The target is a bacterial Primosomal protein N C-terminal domain-containing protein.

Target sequence: MIHHLFRGPNPDKLKFVAETWARRVEAKLGGVVEVRGPVPSPIEKIKDEYRYQVWYFTNSVTKVIPELAKLRDEFTWPDGVTQVLDVDPVNLV

Starting minibinder: SEREYRRELKRVEKEGDRRLDENGITSPKDRKSLKKEFKGMFEDLWAANGGSFSDKDLRKIFN

Here is the predicted structure of the unmutated complex.
Amino acid sequence: MIHHLFRGPNPDKLKFVAETWARRVEAKLGGVVEVRGPVPSPIEKIKDEYRYQVWYFTNSVTKVIPELAKLRDEFTWPDGVTQVLDVDPVNLV
Amino acid sequence: SEREYRRELKRVEKEGDRRLDENGITSPKDRKSLKKEFKGMFEDLWAANGGSFSDKDLRKIFN
């Protein structure tokens, strides 16, 4: 599975952007990936910064990662939203 | 058809503006960014459906 973290100072904007992104992934890649979230991270707020996470499940991680990264790079991220895609959780054995 | 495309795109744009307002997205730059993504989702669903768009597809973009 693949982990995607979203951080930002405005919790409503952050949630809406993460939800919009998750729907964008579903619209483009829904046939090859299962999207779960966005949900608040267990530590939702640190120093006036909120956090949401999305998880991606697929049987073909090697095929999905390039498509997901391409979509992330093409997505027009609003100001105040930082996102980090962790492409290595599958390699943790 | 092209007429159906324009009609359905206008529906997406109207719902997009409503959802941006509901979520307090007021910056012109941020609104432009997110409206581009709403249109992108419309385009992907339109193409996947072979040139059509339904109320179910509208819900996929915004719900």

All structures and binding outcomes here were computed from models of the complex, not measured.

## Mutant 1

The predicted consequence of D30G+L34Y+D44G was much weaker binding than that of the starting design, our first incumbent. In binder helix 2, L34 had nestled against target F16, V17, T20 and P78, while D30 formed a salt bridge with target K13, and D44 with target R24 and K28. Glycine removed those charges and tyrosine may have crowded the leucine's site, but the mutant could not be placed reliably.

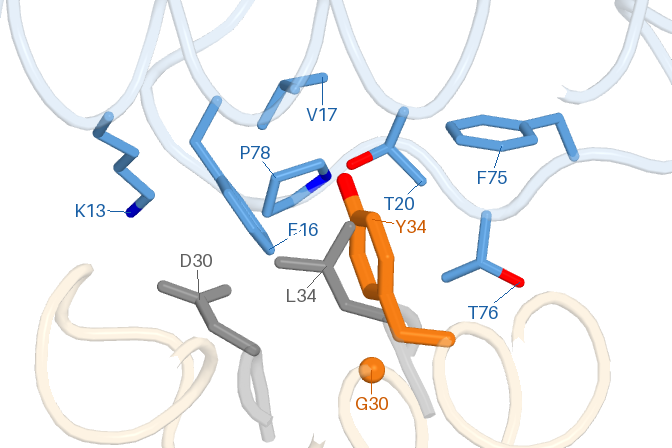
L34Y and D30G, with old side chains gray, new ones orange, and target residues including K13, F16 and P78 blue. In every panel, a dashed line is a polar contact in that particular model; the text follows the consensus of the predictions, so the two can differ.

## Mutant 2

The L20M+L34N+F62D mutant was predicted to lose much of its affinity. Binder L20, in helix 1, had touched target F16, and the backbone of F62, in helix 3, had hydrogen-bonded to target R23. No dependable arrangement emerged. Polar asparagine on a largely hydrophobic patch was a plausible cause, though it was not tested alone.

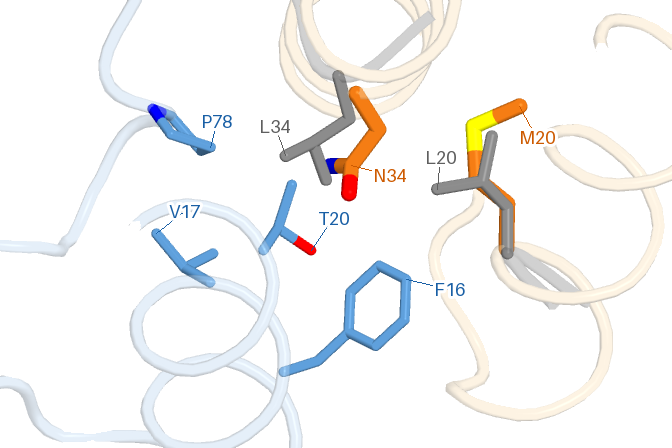
L34N and L20M, overlaid on the earlier pose, with target F16, V17, T20 and P78.

## Mutant 3

N63K was worth a look because it impaired predicted binding. The binder's terminal asparagine had only grazed target R23, whereas lysine lay against it and paired with target E26. Meanwhile, the backbone hydrogen bond to R23 passed from binder F62 to I61, and binder L34 lost target V17. A new salt bridge did not guarantee a net gain.

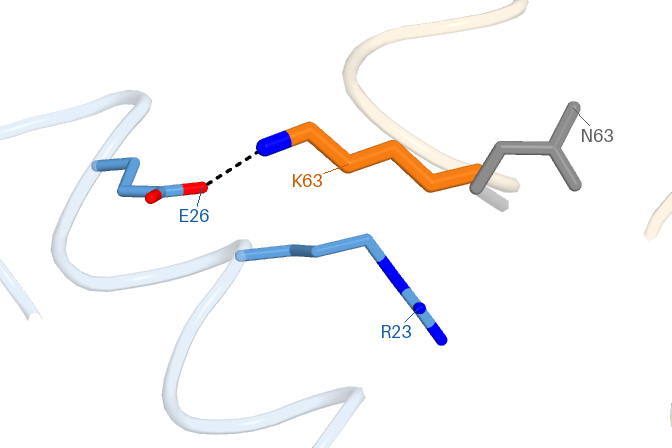
N63K with target R23 and E26.

## Mutant 4

K29N+F38Q+M41Y amounted to a large downgrade in predicted binding. Along binder helix 2, K29 had paired with target D79, F38 had covered target F16 and T20, and M41 had rested on target R23, R24 and A27. The mutant had no trustworthy placement, and lost charge, lost hydrophobic surface or added bulk could each have contributed.

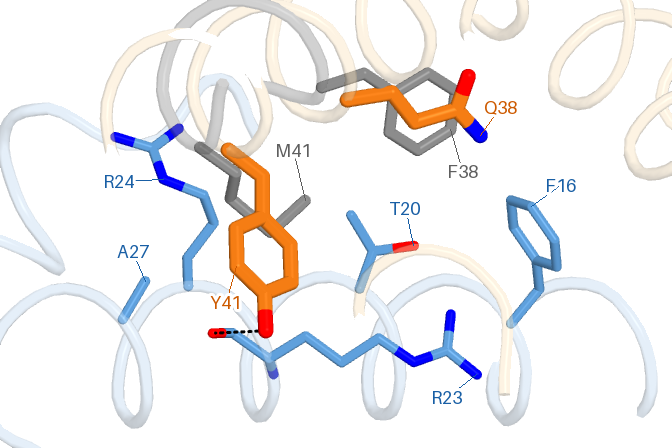
M41Y and F38Q with target F16, T20, R23, R24 and A27.

## Mutant 5

When it came to R19A+L45D, predicted binding got worse. Alanine in binder helix 1 still touched target F16 and removed a positive charge near target R23. Position 45 in helix 2 made no lasting target contact before or after, so the contacts explained little. Aspartate may have destabilized that helix.

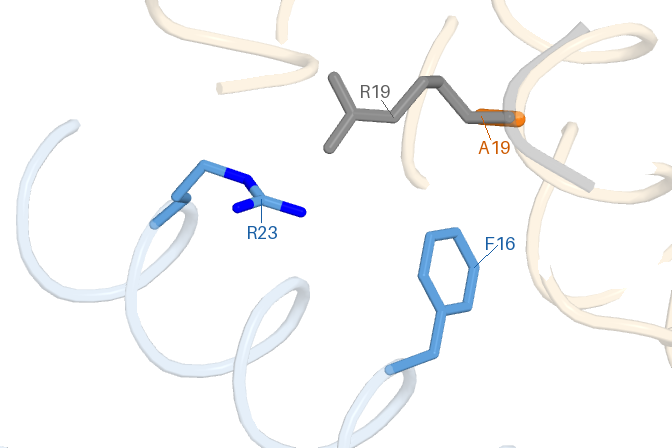
R19A with target F16 and R23.

## Mutant 6

With F38H, the binder was expected to grip the target less well. Histidine kept the contact with target F16 but lost the one with T20. This single mutation suggested that a smaller, more polar ring covered the patch less effectively than phenylalanine.

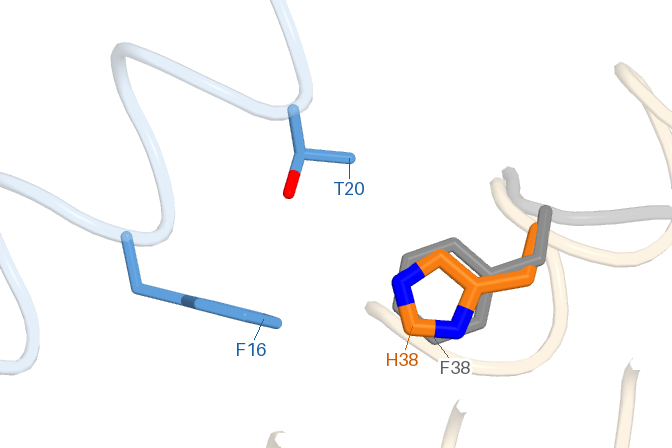
F38H with target F16 and T20.

## Mutant 7

The consequence of L34V+F62Q was greatly weakened binding in the model. Of leucine's four target partners, valine reached only F16, and binder F38 lost its own contact with that ring. Binder Q62 made no lasting contact, and N63 took over the backbone hydrogen bond to target R23. Valine was probably too short for the site, although F62Q may have shared the blame.

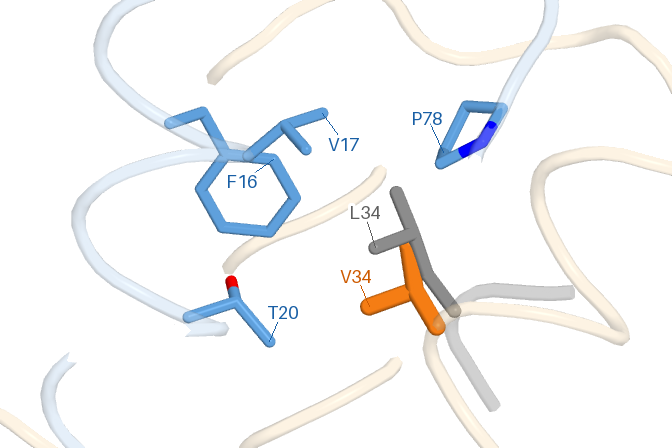
L34V with target F16, V17, T20 and P78.

## Mutant 8

The E37D+M41R mutant was predicted to suffer a large loss of affinity. Binder E37, in helix 2, had formed a salt bridge with target R24, leaned on F75 and hydrogen-bonded to both the backbone and side chain of T76. The shorter aspartate kept R24 and F75 but lost both hydrogen bonds. Binder R41 also brought a positive charge near target R24, so poor reach and repulsion were both plausible causes.

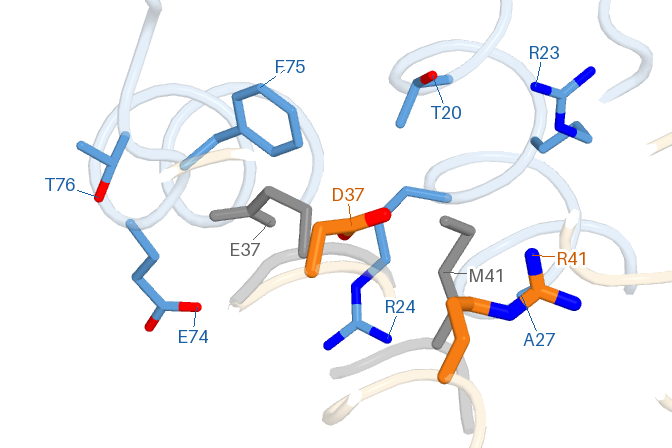
E37D and M41R with target residues including R24, A27, F75 and T76.

## Mutant 9

F38N deserved attention because it severely impaired predicted binding. With the ring that had covered target F16 and T20 gone, the binder could not be positioned reliably. Asparagine fared worse than histidine had, suggesting that this position needed a large hydrophobic surface.

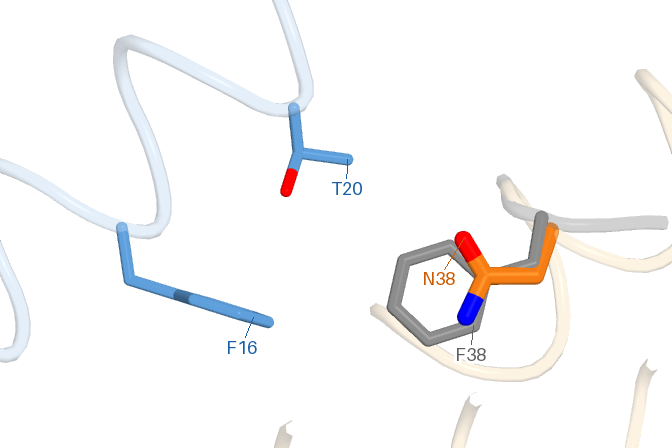
F38N with target F16 and T20.

## Mutant 10

N23V+K36Y+M41Q was a downgrade to computed binding. Valine in binder helix 1 kept target F16 and added D12. In helix 2, however, tyrosine gave up lysine's hydrogen bond to target T76, and glutamine retained only R24 of methionine's three target partners. Those losses may have outweighed the gain.

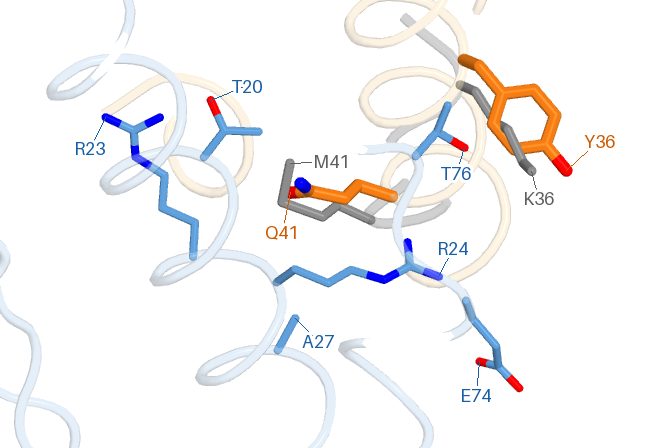
M41Q and K36Y with target residues including R23, R24, A27 and T76.

## Mutant 11

As for S33A+K35Q, predicted binding got better, and this mutant became the incumbent. Alanine sat against target T76 as serine had, while binder position 35 still made no lasting target contact. Binder K36 gained a hydrogen bond to the backbone of target E74, but some packing on target K13 and V17 disappeared. The contacts gave no clear explanation; alanine may have helped by stabilizing helix 2, where both mutations lay.

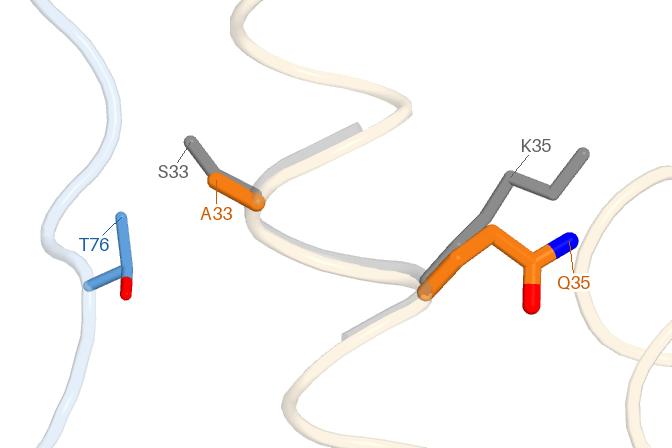
S33A and K35Q with target T76.

## Mutant 12

With E37F+F62E, the binder was predicted to hold the target far less well than the new incumbent. Phenylalanine touched target T20, W21, R24 and F75, but sacrificed the salt bridge to R24 and the hydrogen bond to the T76 backbone. Binder position 62 only brushed target R23 either way. Extra packing apparently could not replace glutamate's polar bonds.

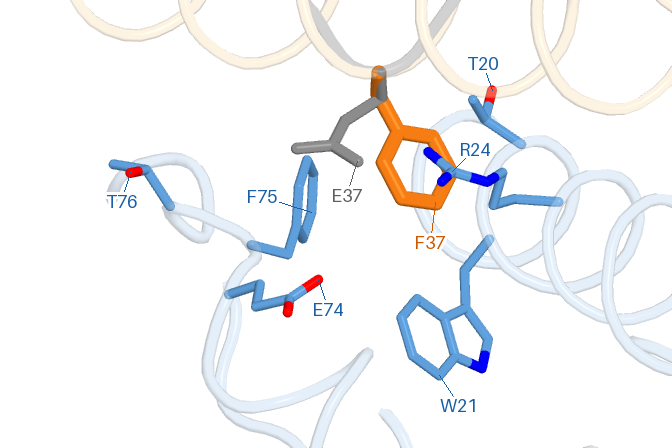
E37F with target residues including W21, R24, F75 and T76.

## Mutant 13

The computed consequence of K36H+I61K+N63S was weaker binding. Histidine lost lysine's hydrogen bonds to target E74 and T76. At the binder's C-terminal end, position 61 remained marginal, while S63 lacked the backbone hydrogen bond that N63 had made to target R23. Binder M41 also slipped off target R24 and A27, and no single mutation could be blamed.

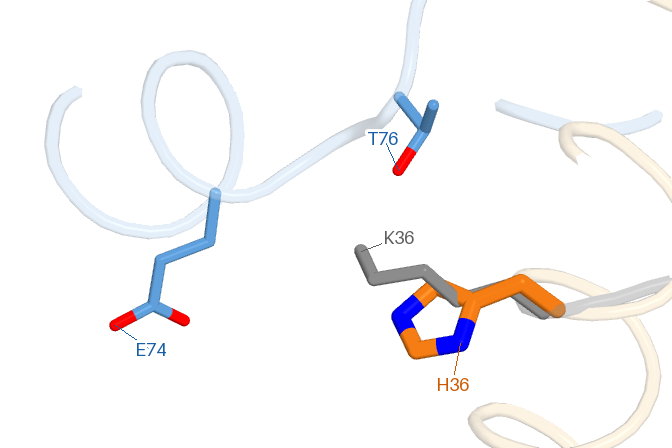
K36H with target E74 and T76.

## Mutant 14

The E37I+K60Q mutant was expected to lose a great deal of affinity. Isoleucine kept target F75 but could not form glutamate's bonds to R24 and T76. Position 60, in binder helix 3, scarcely met target R23 before or after. All three replacements of E37 had accompanied large losses, pointing to a need for both its length and its charge, though none was made alone.

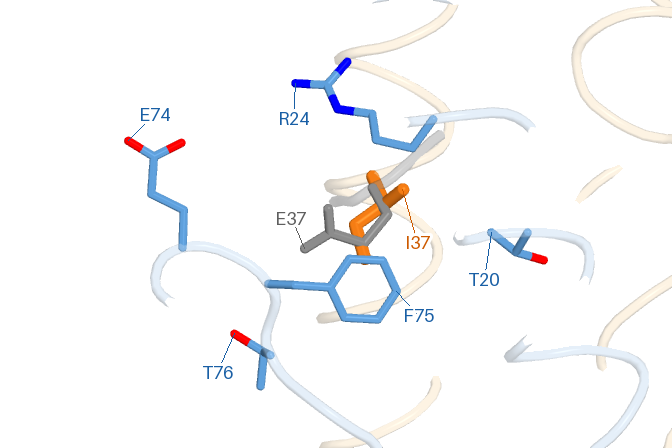
E37I with target residues including R24, F75 and T76.

## Mutant 15

G40A+E43D+D44T was worth a look because it improved predicted binding, and all three helix 2 mutations joined the incumbent. Alanine settled against target R24, which glycine had hardly reached. Threonine traded the salt bridges with target R24 and K28 for contact with A27, while binder position 43 stayed out of the interface. Binder L20 and L34 regained target F16 and V17, respectively, although binder M41 lost target A27. Closer packing and a helix stiffened by replacing glycine may have more than repaid the lost salt bridges.

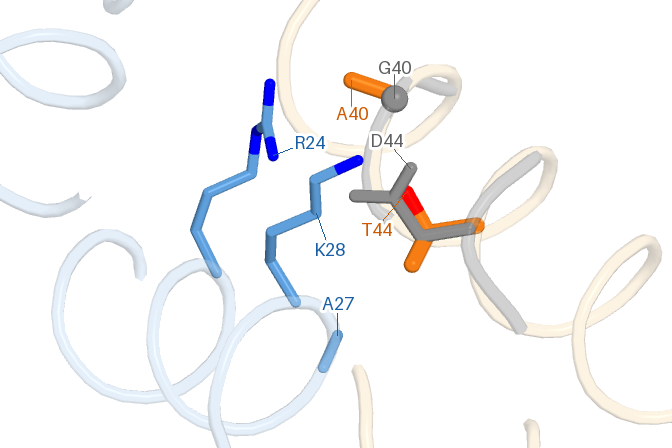
D44T and G40A with target R24, A27 and K28.

## Mutant 16

K36H alone was roughly neutral for predicted binding, and the incumbent stayed. Histidine lost the hydrogen bond to target T76 and only skimmed that residue. The bond therefore seemed dispensable in this background, hinting that the loss in mutant 13 involved its other mutations or its different setting.

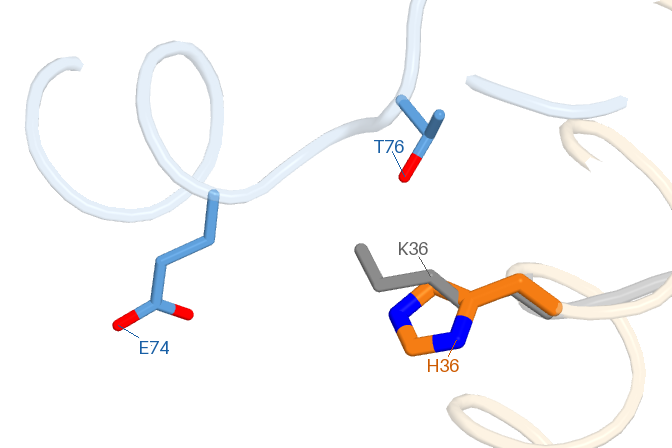
K36H with target E74 and T76.

## Mutant 17

When it came to M41I, modelled binding got better, and the mutation was kept. Isoleucine lay against target R23 and R24 just as methionine had, while the backbone hydrogen bond to R23 moved from binder F62 to N63. The unchanged partners did not explain the gain. A compact, less flexible hydrophobic side chain may have fitted the arginines' aliphatic stems at a lower entropic cost.

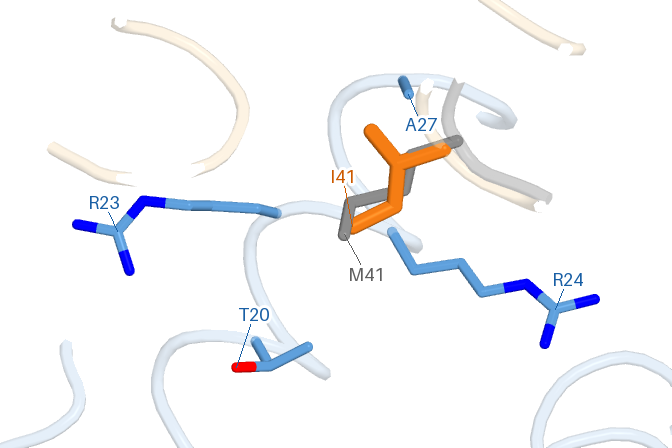
M41I with target T20, R23, R24 and A27.

## What the predictions favored

Mutant 17 was the best design overall. It carried S33A+K35Q+G40A+M41I+E43D+D44T and was predicted to bind far better than the start, with a confidently modelled interface.

Final sequence: SEREYRRELKRVEKEGDRRLDENGITSPKDRKALQKEFKAIFDTLWAANGGSFSDKDLRKIFN

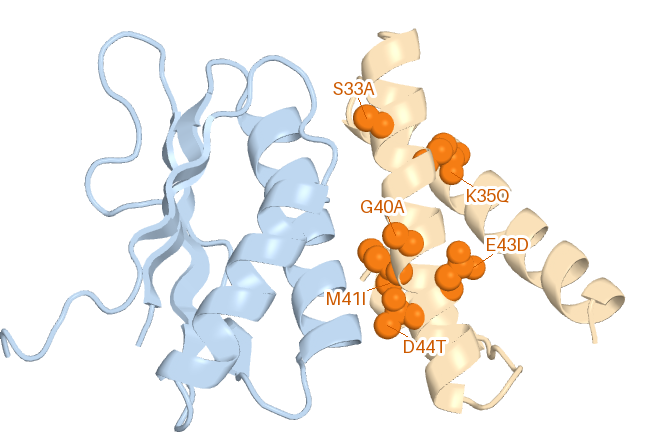
The final complex, with the target pale blue, the binder pale orange, and side chains that differ from the start as orange spheres.

Binder helix 2 carried most of the interface. The predictions favored leucine at 34 and phenylalanine at 38 over the target patch around F16 and T20, with binder R19, L20, N23 and I25 also surrounding F16. They favored glutamate at 37, long enough to link target R24 and T76. Binder K29 and D30 kept their salt bridges to target D79 and K13, though neither was tested alone.

Beside target R23 and R24, the preferred residue at binder position 41 was isoleucine. Alanines at 33 and 40 and threonine at 44 were favored as parts of combinations, while position 36 tolerated histidine. The predictions argued against smaller or more polar residues at 38 and lysine at 63, and, on the evidence of combined mutations, against replacing L34 or E37 or putting a polar or positive side chain at 41.